The target is a ricin-domain protein from a Streptomycetaceae bacterium, possibly one domain of a longer chain. The site is a patch of loops and short strands with a tryptophan and many polar groups.

Target sequence: HLGAVRDPAVKPKPKPPAPRGTRITGVASGRCLDVAGGRVTDGAKVVLNDCTGTSGRRWEFRPDGTVRTGGYCMDVAWGSTADGALVQIARCSGNPAQTFVLSTQNDLVNPQANKCVDAKDFGTTKGTPIQIWGCGGATNQKWRTR

Starting design, a 69-residue minibinder with three helices: MTRHEAYLEIYRLLKEEADKRGGLEAYRALSEEAFKANFGVFDPDPPPPTPEQAVRGVREFLKRFREEQ

The two are predicted to dock like this:
Amino acid sequence: HLGAVRDPAVKPKPKPPAPRGTRITGVASGRCLDVAGGRVTDGAKVVLNDCTGTSGRRWEFRPDGTVRTGGYCMDVAWGSTADGALVQIARCSGNPAQTFVLSTQNDLVNPQANKCVDAKDFGTTKGTPIQIWGCGGATNQKWRTR
Amino acid sequence: MTRHEAYLEIYRLLKEEADKRGGLEAYRALSEEAFKANFGVFDPDPPPPTPEQAVRGVREFLKRFREEQ
Repeated sequence: HLGAVRDPAVKPKPKPPAPRGTRITGVASGRCLDVAGGRVTDGAKVVLNDCTGTSGRRWEFRPDGTVRTGGYCMDVAWGSTADGALVQIARCSGNPAQTFVLSTQNDLVNPQANKCVDAKDFGTTKGTPIQIWGCGGATNQKWRTR
Repeated sequence: MTRHEAYLEIYRLLKEEADKRGGLEAYRALSEEAFKANFGVFDPDPPPPTPEQAVRGVREFLKRFREEQ
């Protein structure tokens, strides 16, 4: 926050640019959506991880409905609409498996499946797989951006 | 075949069938049944299918599905 006026002869350093994107934090876990193993490659699984350093991965919600990290899109594996289908990252393709809406109820919804991004089996620990599941309102399906 | 090519082919196969039957609602039903029948998606951390296995599984599902209708 701005404080006292500084001597005009000493220029303040430019602020670093704000990081792109936002962390997506699970309400139940307090953990962040990350990519397993930290490898940003096609087919890499989305998991819960600590919200610090590189594991506090940032995701960009794009106007086309995609949610991106490292140039890849959040993706429901194989375009499945079934409960338990894993959430991964994949090359962005425009396929509806890559469209997600964060609702005002904190559900992260894939409209094609009409299902919610879900921490598997109510898991809260690092490495918990992320899947889609019928929207039930439980906190393992609630997400906030930070 | 690459994972990306398999993904697109699976979507194409299911979408094509769905468009004949009721669009998005049919897509949801077909995709759910194909995935349950062929991938074991509800098992904890199984080895993922190869791209070829995934495409073949969907084709086999659709063949059975059409024969049963």

Every structure and binding outcome here is computed, with no measurement behind it. Each round substitutes residues in the parent, the best binder so far.

## Round 1: H4N, Y7K, Y11I, G40D

Problem: In helix 1, H4 rests on target R91, Y7 hydrogen-bonds to target D75 amid W78, N95 and A97, and Y11 meets target N95 and P96. G40 has no steady contact. What do H4N, Y7K, Y11I and G40D do to predicted affinity?

Solution: They raise it, and this becomes the parent. K7 forms a salt bridge with target D75 while lying against W78, and I11 packs on target G79 and N95. N4 only grazes the target, D40 stays clear, and binder R3 loses its salt bridge to target D42. Lysine plausibly suits an acid beside an aromatic ring, but no single substitution can be credited.

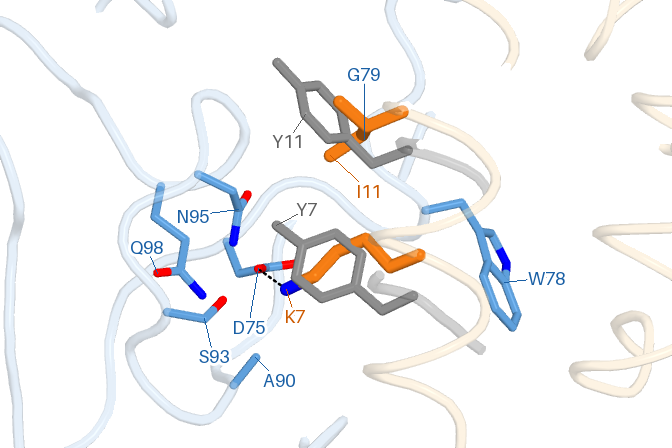
Y7K and Y11I near target D75, W78, G79 and N95, with old side chains gray, new ones orange and target residues blue. Each close-up shows one of several predicted models, with close polar atoms joined by dashes; only those that persist from model to model count as bonds in the text.

## Round 2: Y27F

Problem: Y27, in helix 2, hydrogen-bonds to the backbone of target G79 and packs against T81 and Q112. Does the Y27F variant gain or lose predicted affinity?

Solution: It loses a great deal, and no reliable bound structure emerges. Phenylalanine lacks only the hydroxyl, suggesting that this polar tip matters.

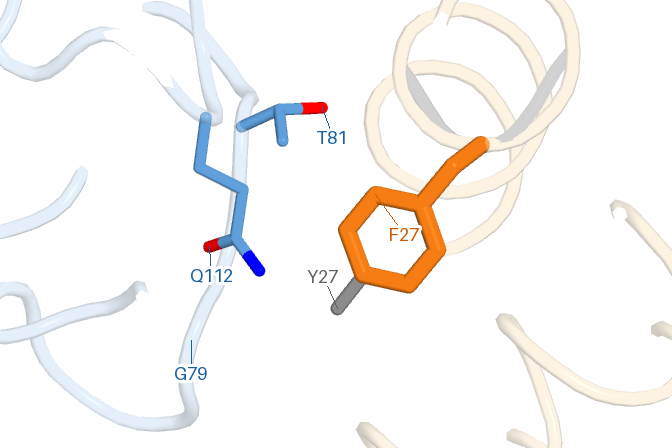
Y27F laid onto the parent's pose, beside target G79, T81 and Q112.

## Round 3: K7H, L8H, V41R, P51I

Problem: K7 pairs with target D75, L8 touches target N95, P51 brushes target W78, and V41 has no steady contact. With K7H, L8H, V41R and P51I, is modelled binding tightened or loosened?

Solution: Greatly loosened, with no dependable placement. Histidine, shorter and mostly neutral, would struggle to keep lysine's salt bridge, though the other substitutions may contribute.

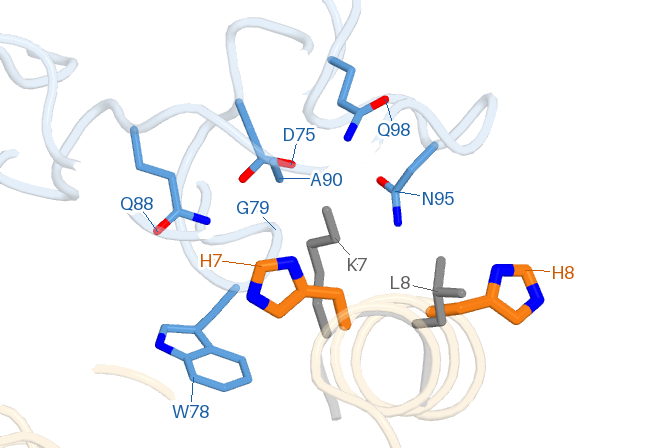
K7H and L8H near target D75, W78 and N95.

## Round 4: E33Q

Problem: E33, in helix 2, makes no lasting target contact. What does E33Q do to predicted affinity?

Solution: It leaves it about unchanged, so the parent stays. Q33 also sits clear of the target, and the charge seems dispensable.

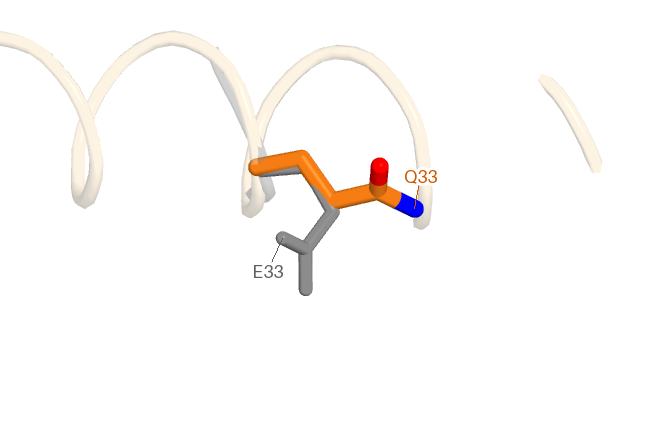
E33Q, with no target residue close enough to draw.

## Round 5: R3K, I10V, F42L, A54S

Problem: R3, I10, F42 and A54 all pack against target W78, and R3 also hydrogen-bonds to target Q88. Does the variant with R3K, I10V, F42L and A54S gain or lose predicted affinity?

Solution: It loses heavily, and its position becomes uncertain. Each substitution looks conservative, but three smaller side chains and a more polar one together probably spoil the pocket around the tryptophan.

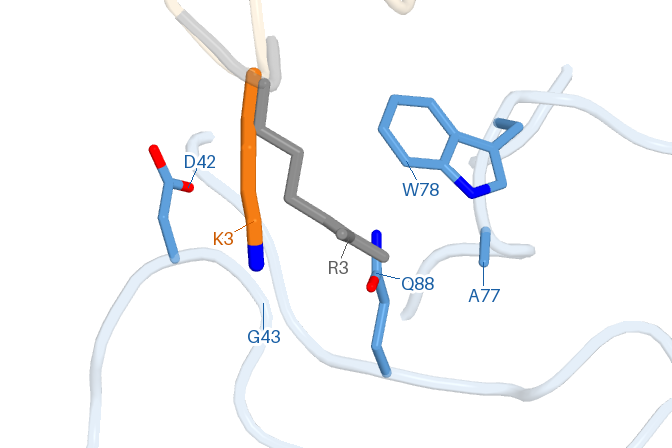
R3K laid onto the parent's pose, near target D42, W78 and Q88.

## Round 6: L24S

Problem: L24, in helix 2, leans on target Q112. With L24S, is modelled binding tightened or loosened?

Solution: Sharply loosened, leaving no credible complex. Small, polar serine may give up both that packing and some support for the binder's fold.

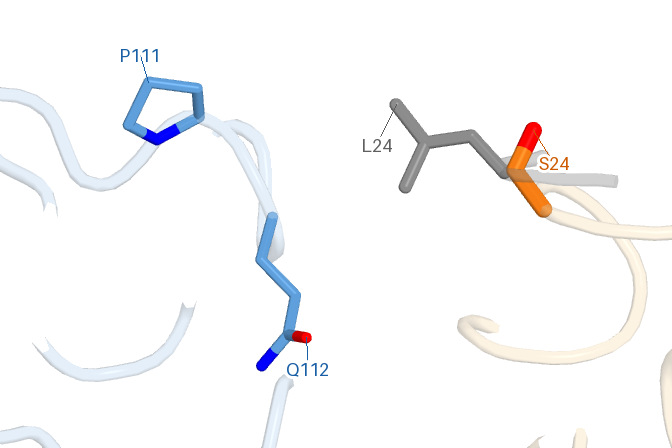
L24S beside target P111 and Q112.

## Round 7: S31T

Problem: S31, in helix 2, sits against target T81 and hydrogen-bonds to its backbone. What does S31T do to predicted affinity?

Solution: It lowers it greatly, and the binder finds no convincing placement. Threonine keeps the hydroxyl, so its extra methyl likely crowds the target loop or strains the helix.

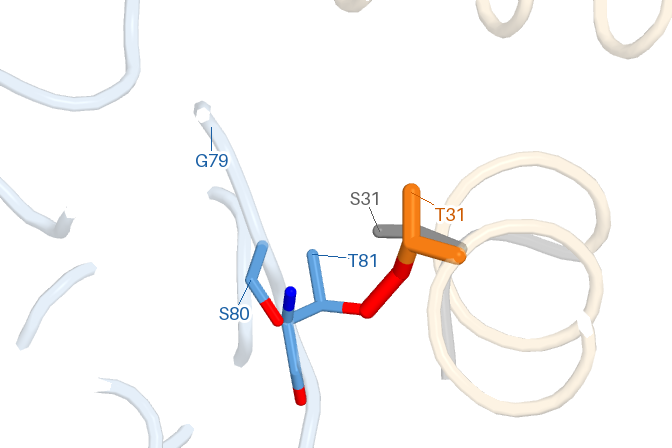
S31T beside target G79, S80 and T81.

## Round 8: G57A

Problem: G57, in helix 3, has no steady target contact. Does the G57A variant gain or lose predicted affinity?

Solution: It gains a great deal and becomes the parent. A57 also stays off the target, and binder A6 stops touching target W78, so contacts do not explain the gain. Alanine favors helices far more than glycine does and may steady the fold.

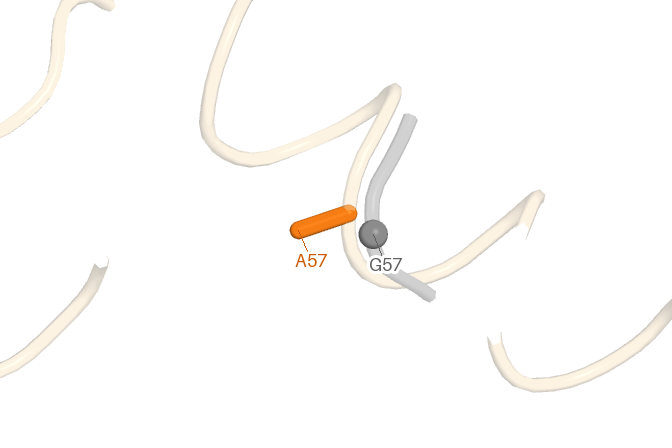
G57A, with no target residue within drawing range.

## Round 9: V58I

Problem: Neighboring V58 also lies off the interface. With V58I, is modelled binding tightened or loosened?

Solution: Tightened, and the substitution is carried forward. I58 adds no steady target contact, but its extra carbon may improve packing within the binder.

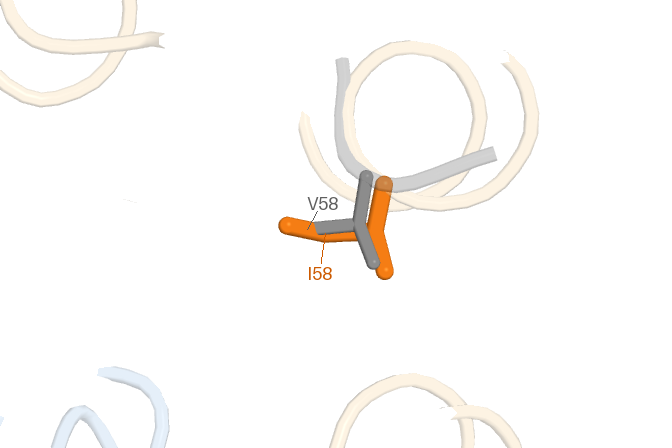
V58I, with no target residue near enough to show.

## Round 10: R28Q

Problem: R28, in helix 2, hydrogen-bonds to the backbone of target P111 and Q112 and packs on A113 and N114. Its own backbone bonds to target T81. What does R28Q do to predicted affinity?

Solution: It leaves it roughly level, and the parent is retained. Q28 lets go of target P111 and N114 but holds T81, Q112 and A113. A neutral hydrogen-bond donor apparently suffices.

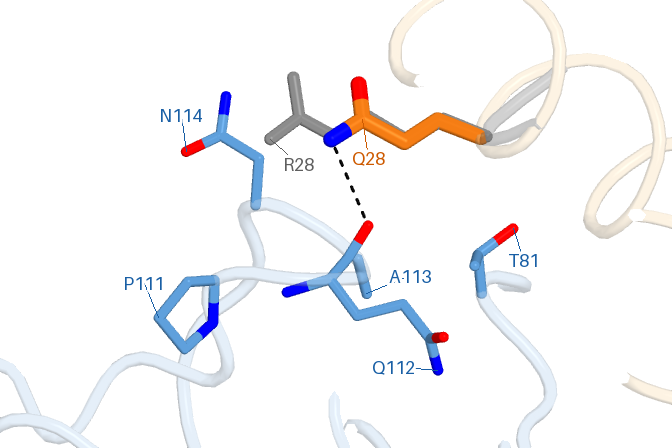
R28Q near target T81, P111, Q112, A113 and N114.

## Round 11: R3V, L8H, Y27T, P49F

Problem: R3 and the loop residue P49 touch target W78, with R3 also bonding to target Q88. L8 meets target N95, and Y27 rests on target T81 and Q112. Does the variant with R3V, L8H, Y27T and P49F gain or lose predicted affinity?

Solution: It loses badly, with no trustworthy bound structure. Removing the tyrosine is a likely cause, given round 2, but the altered packing around target W78 could matter too.

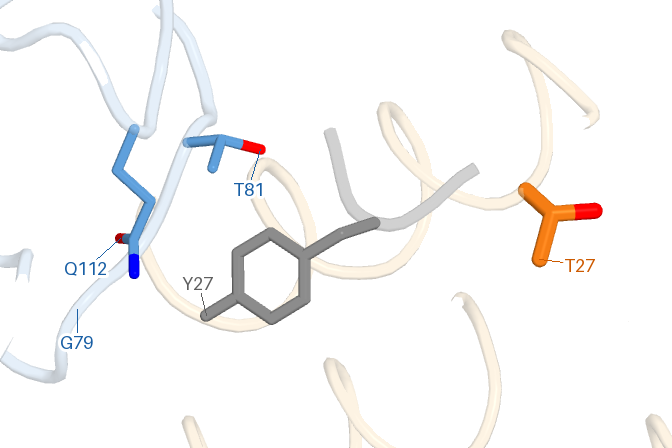
Y27T laid onto the parent's pose, beside target G79, T81 and Q112.

## Round 12: N4S

Problem: N4 only skims target R91 and S93. With N4S, is modelled binding tightened or loosened?

Solution: Seemingly neither, so N4 stays. S4 hydrogen-bonds to target D42, and binder R3 reaches target G43. An exposed hydrogen bond may add little because water makes an equally good partner.

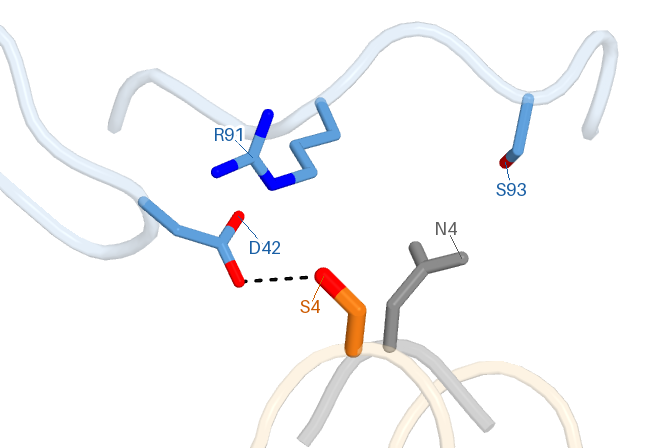
N4S near target D42, R91 and S93.

## Round 13: Y27H

Problem: In this parent, Y27 packs against target T81 and Q112. What does Y27H do to predicted affinity?

Solution: It lowers it steeply, and the placement becomes unreliable. Histidine is aromatic and polar, but shorter. Taken with phenylalanine and threonine, this suggests the position needs tyrosine's full reach and hydroxyl, although its bond to target G79 is not seen in every parent.

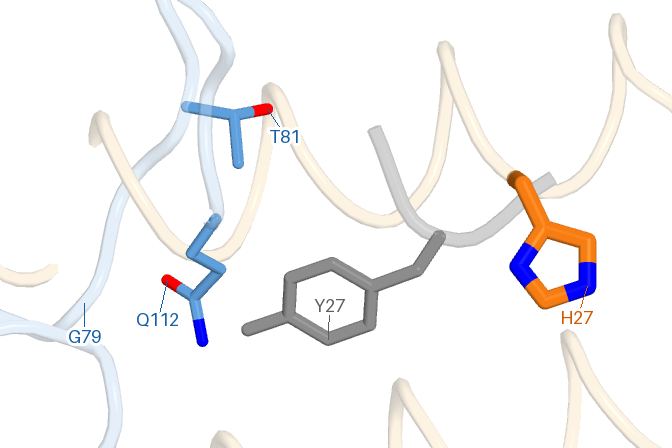
Y27H laid onto the parent's pose, next to target G79, T81 and Q112.

## Round 14: P46K

Problem: P46, in the loop before helix 3, has no steady target contact. Does the P46K variant gain or lose predicted affinity?

Solution: It gains, and becomes the parent. K46 stays off the target, but adjacent D45 now forms a salt bridge with target K120. Removing a rigid proline may let the loop bring that acid within reach.

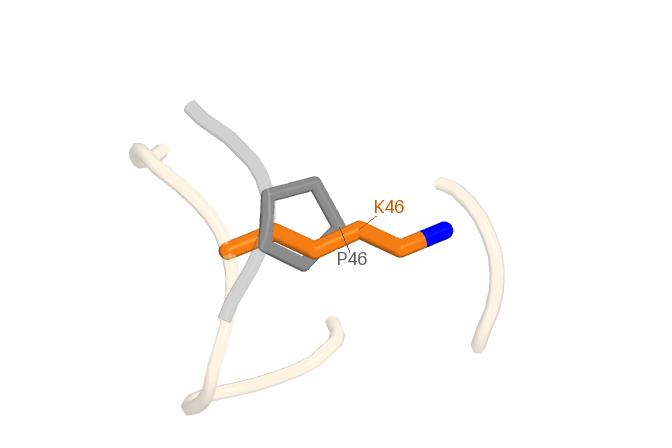
P46K, with no target residue close enough to appear.

## Round 15: N4F, K7Y, F42N, P49L

Problem: Here N4 hydrogen-bonds to target S93, K7 pairs with target D75, and K7, F42 and P49 touch target W78. With N4F, K7Y, F42N and P49L, is modelled binding tightened or loosened?

Solution: Much loosened. F4 packs on target D42, R91 and S93, and Y7 hydrogen-bonds to target D75 and N95, but the salt bridge is gone. N42 and L49 both leave target W78, although binder I11 and F39 now meet it. The new contacts apparently cannot replace the old, and the cost cannot be pinned on one substitution.

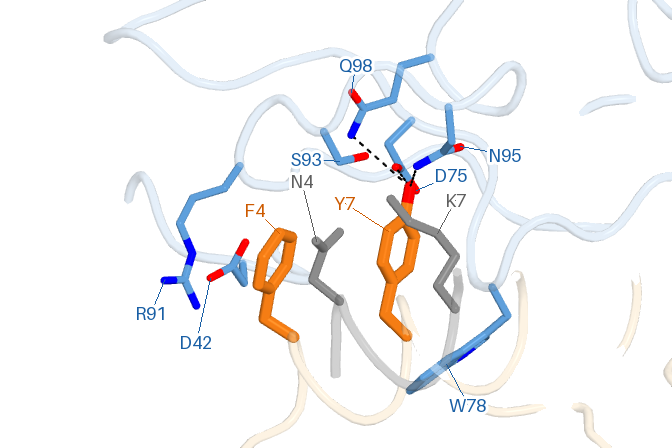
K7Y and N4F near target D42, D75, W78, R91, S93 and N95.

## Round 16: E32D

Problem: E32, in helix 2, forms a salt bridge with target K115, packs on A82 and bonds through its backbone to T81, while lying near the like charge of target D83. What does E32D do to predicted affinity?

Solution: It lowers it, so E32 stays. D32 keeps the salt bridge and hydrogen-bonds to target T81 and A82. Elsewhere, binder F42 moves from target W78 to G84, and binder D45 loses target K120. The shorter acid may pull the binder out of its preferred position.

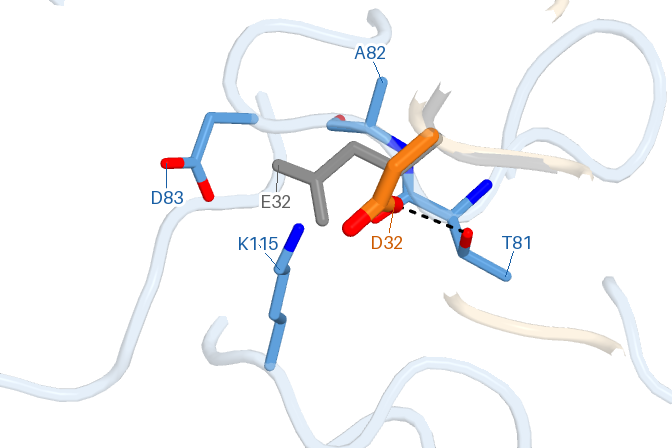
E32D beside target T81, A82, D83 and K115.

## The final design

The best design is the parent from round 14, carrying H4N, Y7K, Y11I, G40D, P46K, G57A and V58I. Its interface is confidently modelled, and it is predicted to bind far better than the start.

Final sequence: MTRNEAKLEIIRLLKEEADKRGGLEAYRALSEEAFKANFDVFDPDKPPPTPEQAVRAIREFLKRFREEQ

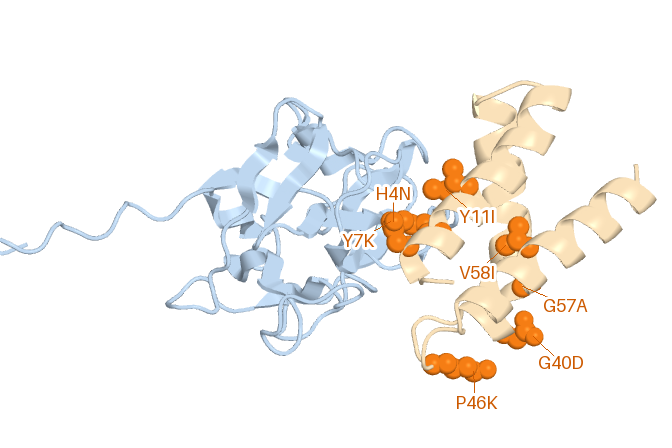
The final complex, with the target pale blue, the binder pale orange and side chains that differ from the start as orange spheres.

## What this target wants

The predictions favor a binder that surrounds target W78, here using R3, K7, F35, F42, P49 and A54, with K7 also pairing with target D75. This support comes from combined substitutions, so individual needs are less certain.

Helix 2 gives firmer lessons. Along target G79 to T81, the predictions favor tyrosine at binder position 27 and a small serine at 31. They prefer leucine to serine at 24, and glutamate to aspartate at 32, facing target K115. Position 28 accepts arginine or glutamine, 4 accepts asparagine or serine, and 33 need not be charged.

Away from direct contact, they favor A57 and I58, probably for a steadier fold, and K46, perhaps for letting D45 reach target K120. Avoid stripping the packing from the tryptophan, enlarging S31 or replacing Y27, even with a close chemical relative.